Side-chain swaps in a minibinder against energy transducer TonB

The target was energy transducer TonB from Pedobacter: MKKTFSILLLLSLSFFAGAQELKKINKRSGTNYFAFKETYTVLKSNPEVKQGAYQKTAGRSTLKGQYDNGARTGIWEAFNQNDLEQKINFPNQEVLFAKPMKALKKVTILNENAEVETENQPLFIGGDALFTSILAYSIRYPAEAVQNHVQGKAILSAIITSDGKMVERKIVKGPGYGINEEALRVVELIPNDWIPLKVDGKAVSSRIEMEVSFTLGR

The starting minibinder was: MTLDEKLKAAHQTQLAAEKLMDELEAMGTDDDGRYDEFVRLGDIKFNAVQEDAELDGQIIEANA

Co-folded model of the target and the binder:
């Protein structure tokens, strides 16, 4: 009686917690010289909430994982073709593997002016390969710079917030002739999708600097 | 061809692809045919800019 009653109650609760109904979404974009596809599932009851499998492909890059109630859960992996770029466990953002973000030239803790080592850096979710692909597919040499034979580096900064957003994208320095504006345009295409800098295990806001080099043909 | 001649040819390919991609984007890439062509031209542009196309921290460079 007592053990049998408890077993039946547990089974009854399990049936009431049954699987949520999901809707598959296929989404694609072809703009700014860059194309990507996303395939994911959402709750039928609330289609703004991702639930279940997610995959993004763009050029040679793949990002895949799972969502639970709109939040990343479990192991997320990023590839450049078959080459592993990232392996991150969510929700705690435990980095199991990540190639360095080579595009980040300087990282400082926000409002402390303390520079950190480049090995201790925020990470774009999708990896260095996806980050650089967004820029490389989208970038073009400005006609004014070509006509005037202007080349050089645009130096950009942004803030990676403690909640993983990329904000305050701006030109620090550049050669002009449309180069500054073009560099900013392509950096503005980078999604707000970051693992923030961690200091003593805690997420902190950081300032990053990037260089975008424009070189005329040899 | 010399290296300089190969780089000039790659630049012309990049510009031609960009022009066609601008036209496709202006018409809208929600059509399956235009989307597929946009993707194809994007890969042509990428390969013309990046010999052997491995983007390794140096991808933030634009070549003319």
């Amino acid at each position: 009686m007592k053990k049998t009653f408890s077993i039946l109650l547990l089974l009854s609760l399990s049936f009431f917690a049954g699987a949520q109904e999901l809707k598959k979404i296929n989404k694609r974009s072809g703009t700014n010289y860059f194309a990507f596809k996303e395939t994911y599932t959402v709750l039928k009851s609330n289609p703004e909430v991702k639930q279940g499998a997610y995959q993004k492909t763009a050029g040679r890059s793949t990002l895949k994982g799972q969502y639970d109630n709109g939040a990343r859960t479990g192991i997320w992996e990023a590839f450049n073709q078959n080459d592993l770029e990232q392996k991150i466990n969510f929700p705690n953002q435990e980095v199991l593997f990540a190639k360095p973000m080579k595009a980040l030239k300087k990282v400082t803790i926000l409002n402390e002016n303390a520079e950190v080592e480049t090995e201790n850096q925020p990470l774009f979710i999708g990896g260095d390969a996806l980050f650089t692909s967004i820029l490389a597919y989208s970038i073009r040499y400005p006609a004014e710079a070509v006509q005037n034979h202007v080349q050089g580096k645009a130096i950009l900064s942004a803030i990676i917030t403690s909640d993983g957003k990329m904000v305050e994208r701006k030109i620090v320095k550049g050669p002009g002739y449309g180069i500054n504006e073009e560099a900013l345009r392509v950096v503005e295409l980078i999604p707000n999708d970051w693992i923030p800098l961690k200091v003593d295990g805690k997420a902190v806001s950081s300032r990053i600097e990037m260089e975008v080099s424009f070189t005329l043909g040899r | 061809m010399t290296l300089d001649e190969k780089l000039k040819a790659a630049h012309q390919t990049q510009l031609a692809a960009e022009k066609l991609m601008d036209e496709l984007e202006a018409m809208g890439t929600d059509d399956d045919g235009r989307y597929d062509e946009f993707v194809r031209l994007g890969d042509i542009k990428f390969n013309a800019v990046q010999e052997d196309a491995e983007l390794d921290g140096q991808i933030i460079e634009a070549n003319a």

All the structures and effects described here came from computation, and none was measured in an experiment.

By the calculation, Y35F/D56I appeared to boost binding greatly over the starting design. In the binder's second helix, Y35 had rested against target R28 and A35 and hydrogen-bonded to the F36 backbone. Phenylalanine gave up that bond but, in a shifted pose, lay against target R28, S29, A35, F36 and K37, suggesting that a plain ring suited this patch. Position 56 made no lasting contact before or after, though neither swap could be credited alone. This variant became the reference, the design on which further swaps were made and judged.

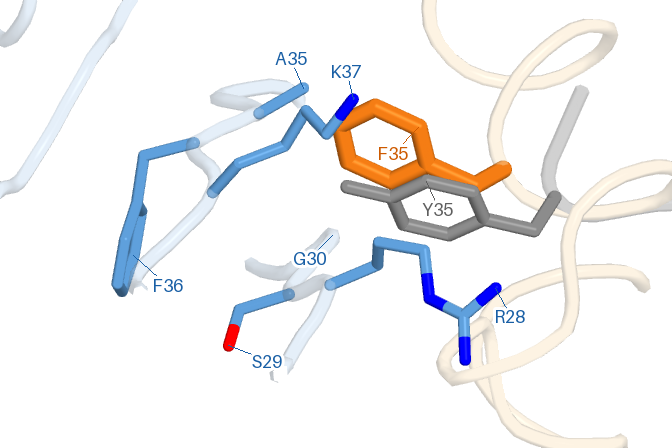
Y35F beside target R28, S29, A35, F36 and K37, with the old side chain gray, the new one orange and target residues blue. The close-ups each come from a single predicted structure, whose polar contacts are dashed; only those that persist from model to model count as bonds in the text.

Consider T29H, which was predicted to worsen binding sharply. In the loop between the binder's helices, T29 had touched target G30 and hydrogen-bonded to its backbone. Histidine did the same and also reached target R28 and S29, but binder E25 let go of target T31, and binder Q14 stopped packing against target Y141. The larger ring may have disturbed the fit elsewhere.

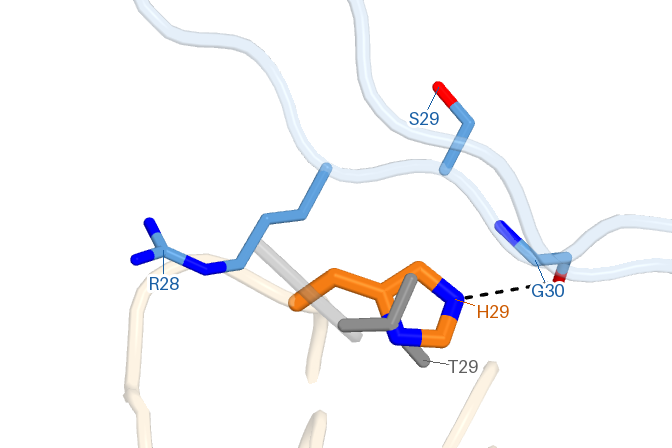
T29H beside target R28, S29 and G30.

What was modeled next was Q14Y, and it appeared to impair binding severely. From the first helix, Q14 had lain against target R140 and Y141 and hydrogen-bonded to the Y141 backbone. With tyrosine, the binder could not be placed reliably. A rigid ring was probably a poor substitute for a slender amide that reached the main chain.

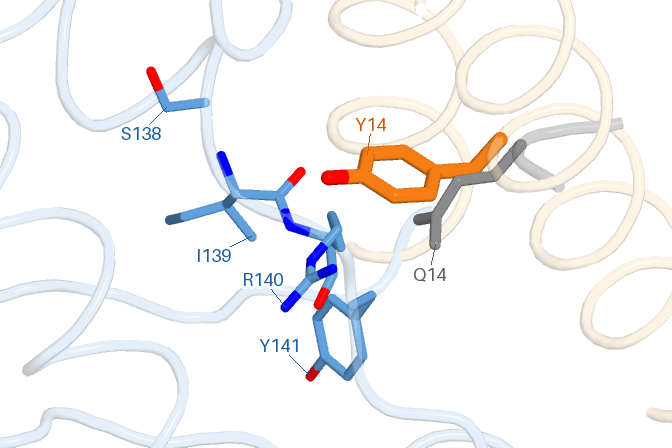
Q14Y laid onto the earlier pose, with target S138, I139, R140 and Y141.

All told, the F46L variant was predicted to bind far more weakly. F46, in the second helix, had covered target A136 and Y137, and the leucine version gave no dependable complex. Leucine is also hydrophobic, so the size or flat face of the ring may have been what mattered.

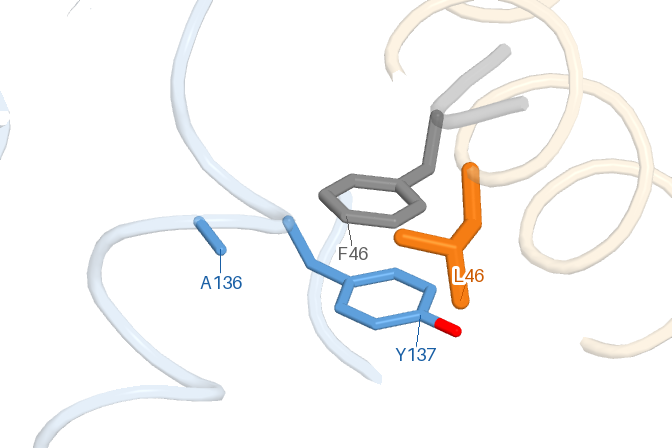
F46L laid onto the earlier pose, with target A136 and Y137.

Introducing I60W raised the computed binding. Near the end of the second helix, I60 had made no regular contact, whereas tryptophan hydrogen-bonded to the backbone of target H149, something its ring NH allows and isoleucine cannot do. Binder D52 and I56 also came against target Y141, and binder E54 against target L216, while binder H11 lost its contacts with target Y141 and A143. Better engagement of the second helix seemed to outweigh that loss, and W60 joined the reference.

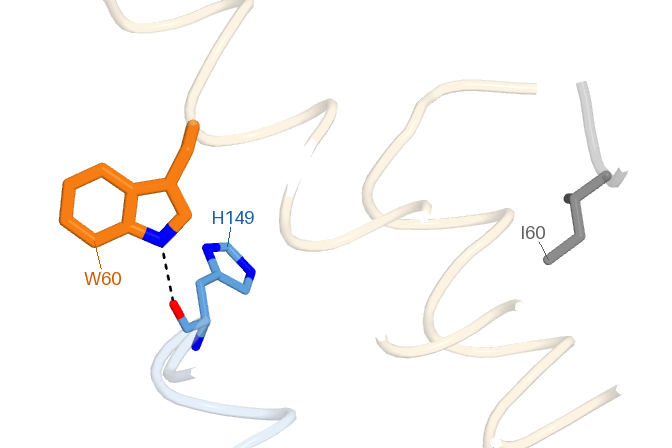
I60W near target H149, with the old binder laid onto the new pose.

The prediction for I56Y was that it hurt binding. In the reference, I56 now nestled against target Y141, H149 and Q151. Tyrosine held none of these, and the pose moved. Some contacts formed, including a backbone bond between binder V49 and target G217, but binder D52 left target Y141 and binder A53 left target T215. The site seemed better suited to a compact aliphatic group, and I56 stayed.

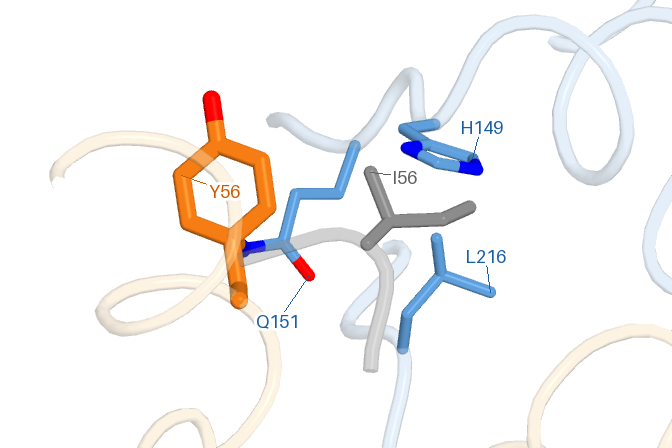
I56Y near target H149, Q151 and L216, with the old binder laid onto the new pose.

According to the modeling, M21L appeared to compromise binding badly. Both side chains rested on target Y33 from the first helix, so the local contacts did not explain the drop. Elsewhere, binder D22 stopped packing against that tyrosine and binder D30 lost contacts with target K27 and R28, although binder D32 gained packing against R28. Branched leucine may have fitted less easily than flexible methionine.

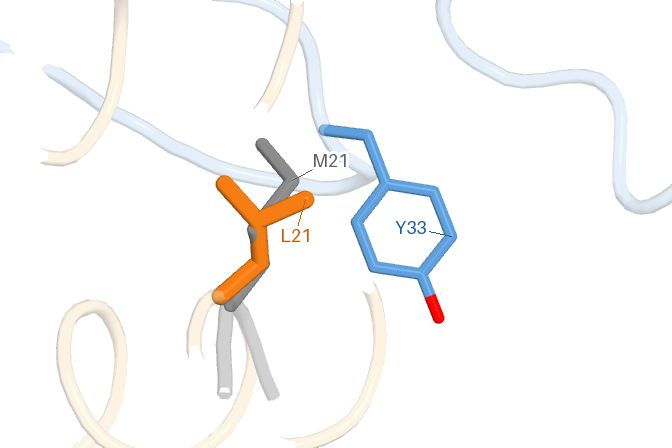
M21L beside target Y33.

Take V49E, which worsened the predicted binding a great deal. V49, in the second helix, had leaned on target Y141, and with glutamate no trustworthy arrangement emerged. One likely cost was bringing a charge, which prefers water, into a spot that had held a small nonpolar group.

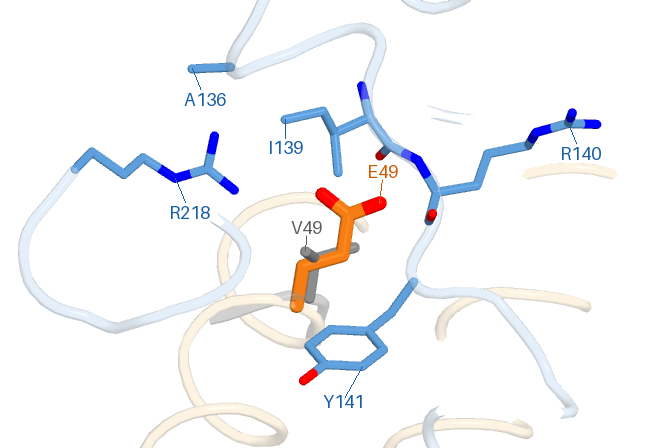
V49E laid onto the earlier pose, with target A136, I139, R140 and Y141.

The swap modeled in this case was E18Y, and it appeared to impair binding heavily. E18, in the first helix, had lain against target Y33 and R140, and the variant found no convincing position on the target. The ring may have been too bulky, and it also removed a negative charge near the arginine, though no salt bridge had been seen there.

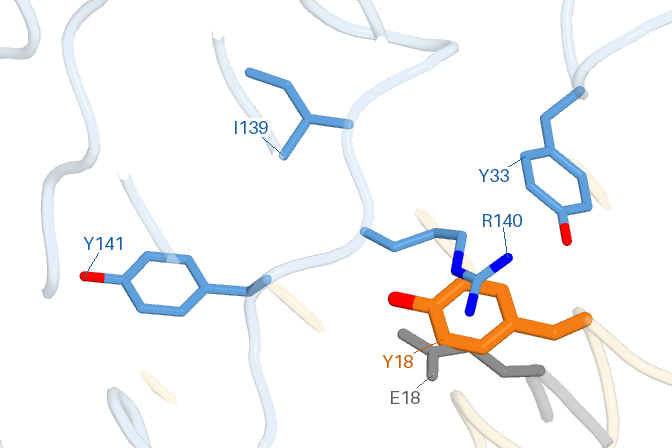
E18Y among target Y33, I139, R140 and Y141.

Overall, the E18D variant was computed to bind much more weakly. It too lacked a reliable pose. Aspartate keeps the charge but is one carbon shorter, so charge alone was evidently not enough. Together with the tyrosine result, this suggested that glutamate's length and flexibility mattered for meeting target Y33 and R140.

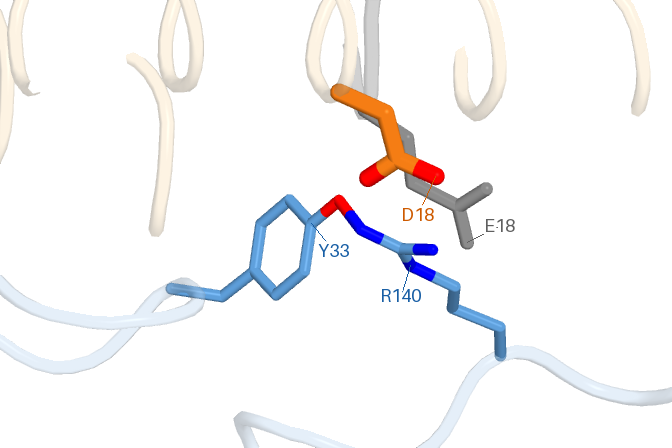
E18D beside target Y33 and R140.

Introducing D22E/E25A lowered the expected binding steeply. Late in the first helix, D22 had touched and hydrogen-bonded to target Y33, while E25 had bonded to target T31 and the N32 backbone. The variant gave no credible complex. Lengthening one acid and removing the other could each have upset these bonds, and their effects could not be separated.

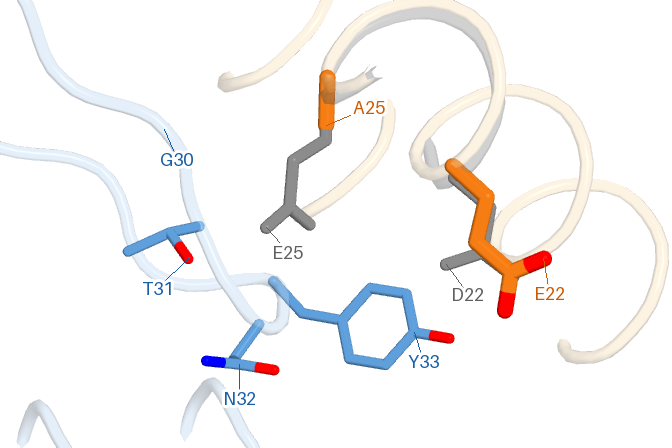
D22E/E25A laid onto the earlier pose, with target G30, T31, N32 and Y33.

As for K45A/V49L, it seemed to hurt the modeled binding greatly. From the second helix, K45 had lain against target Y33 and hydrogen-bonded to the backbones of Y137 and I139, while binder V49 had touched target Y141. The new pose was uncertain. Alanine has no amino group to offer backbone carbonyls, which was a plausible cause, but the larger leucine may have contributed.

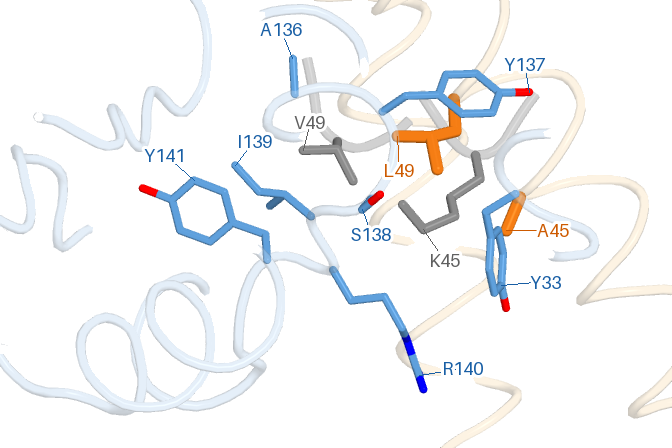
K45A/V49L among target Y33, Y137, I139 and Y141.

In the calculation, A53G appeared to compromise binding severely. A53 had touched target T215 and made a hydrogen bond from its own backbone to target Q151. With glycine, the binder had no well-defined placement. Losing the methyl group probably cost both packing and stability in the second helix, since glycine tends to loosen helices.

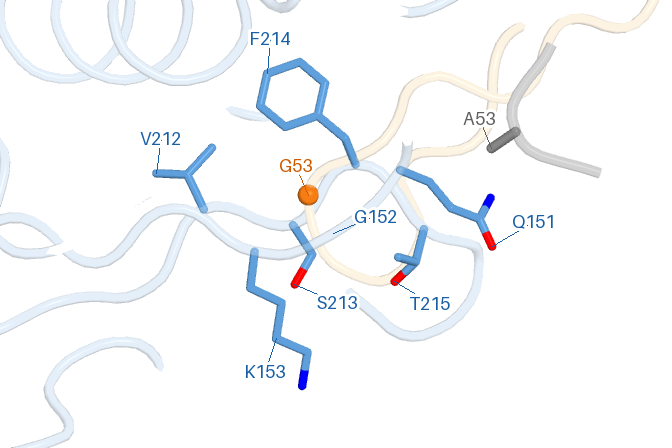
A53G laid onto the earlier pose, with target Q151, F214 and T215.

Now consider D52T, which improved the predicted binding. At this second-helix position, aspartate and threonine both sat against target Y141. Binder H11 regained its bond to the target Y141 backbone and its contact with A143, while binder V49 slipped off Y141. An uncharged side chain with a methyl group may have been a better neighbor for the aromatic ring than a carboxylate. T52 was carried into the reference.

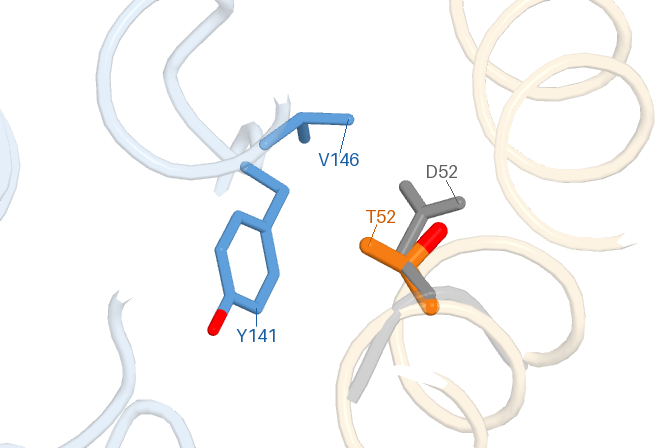
D52T beside target Y141 and V146.

What was modeled here was L7H/F38S, and it appeared to impair binding drastically. L7, in the first helix, had touched target V146, and F38, in the binder's second helix, had spread across target G30, T31, Y33 and A35. No reliable structure of the pair resulted. Serine could hardly fill the space of that ring, but both swaps replaced nonpolar groups with polar ones, so neither could take the blame alone.

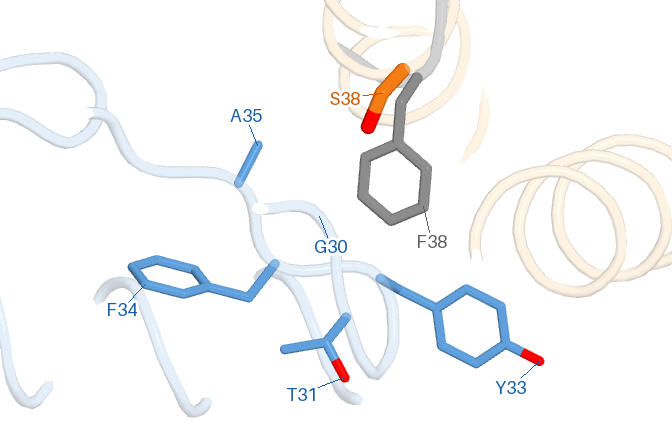
F38S laid onto the earlier pose, with target G30, T31, Y33 and A35.

On balance, the D32Q variant was predicted to bind about as well as the reference. At the start of the second helix, D32 had formed a salt bridge with target R28. Glutamine instead hydrogen-bonded to that arginine and lay against it, and binder D30 added a bond to it from its backbone. These contacts apparently made up for the lost charge pair. The reference kept D32.

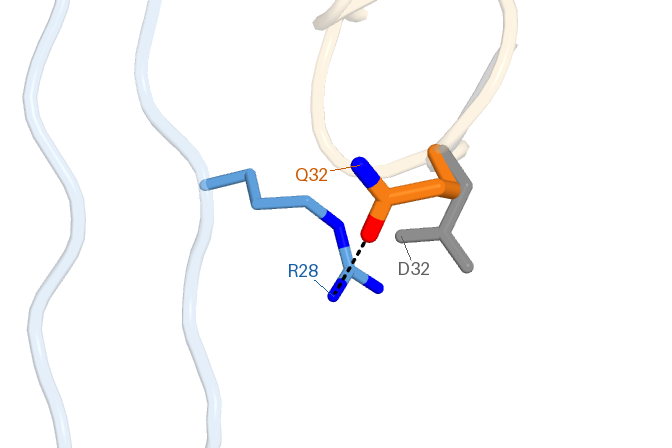
D32Q beside target R28.

Introducing L7F lowered the modeled binding. Leucine had rested on target V146, whereas phenylalanine lay against target H149. Binder D4 lost its hydrogen bond to that histidine, and binder H11 its bond to the target Y141 backbone. The larger ring seemed to have found a new partner at its neighbors' expense, and L7 was retained.

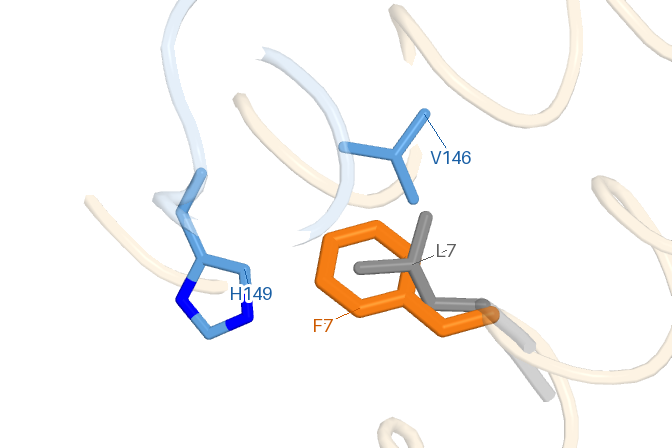
L7F beside target V146 and H149.

The computed verdict on T29V/D30E was that it seemed to matter little for binding. Valine touched target S29 and G30 but lacked threonine's bond to the G30 backbone. Binder D30 had touched target K27 and held R28 through hydrogen bonds and a salt bridge, whereas glutamate only grazed R28. The contacts did not explain why these losses cost so little, and one swap may have offset the other. Neither was carried forward.

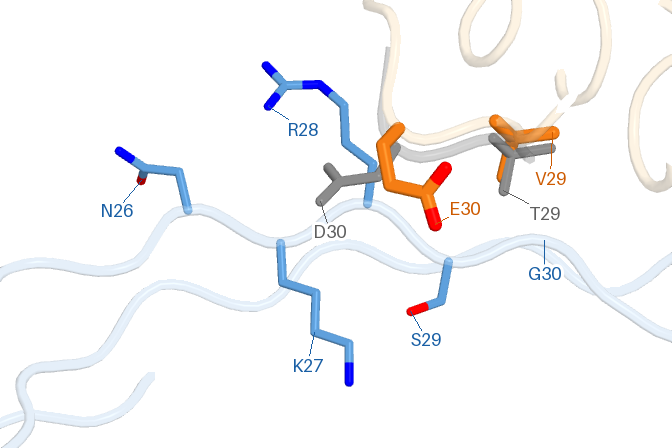
T29V/D30E beside target K27, R28, S29 and G30.

The best design overall carried Y35F/D52T/D56I/I60W. Its interface was modeled with confidence, and its predicted binding was far better than that of the start. Its sequence was: MTLDEKLKAAHQTQLAAEKLMDELEAMGTDDDGRFDEFVRLGDIKFNAVQETAELIGQIWEANA

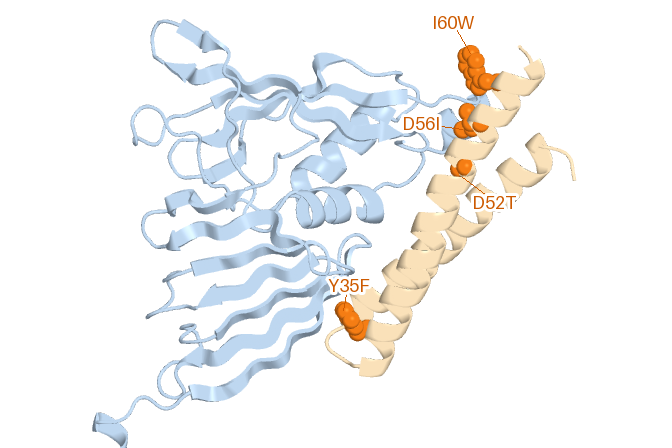
The whole final complex, with the target pale blue, the binder pale orange and side chains that differ from the start as orange spheres.

The predictions favored a binder that engaged both the target stretch from K27 to K37 and the region from A136 to Q151. Against the first, they favored phenylalanines at binder positions 35 and 38, flexible M21, and the hydrogen-bonding acids D22 and E25, although all but M21 were tested only in paired swaps. Binder E18 and K45 spanned the two regions with long, flexible side chains.

Against the second region, the predictions favored an aromatic ring at binder position 46, side chains able to bond to the target backbone at Q14 and W60, and modest, uncharged ones at L7, V49, T52, A53 and I56. The binder's loop and nearby position 32 were more forgiving, accepting T29V/D30E and D32Q without gain. What the predictions advised against was bulky rings at binder positions 7, 14, 18, 29 and 56, a negative charge at 49, glycine at 53, and assuming that a conservative swap such as E18D, M21L or F46L would be harmless.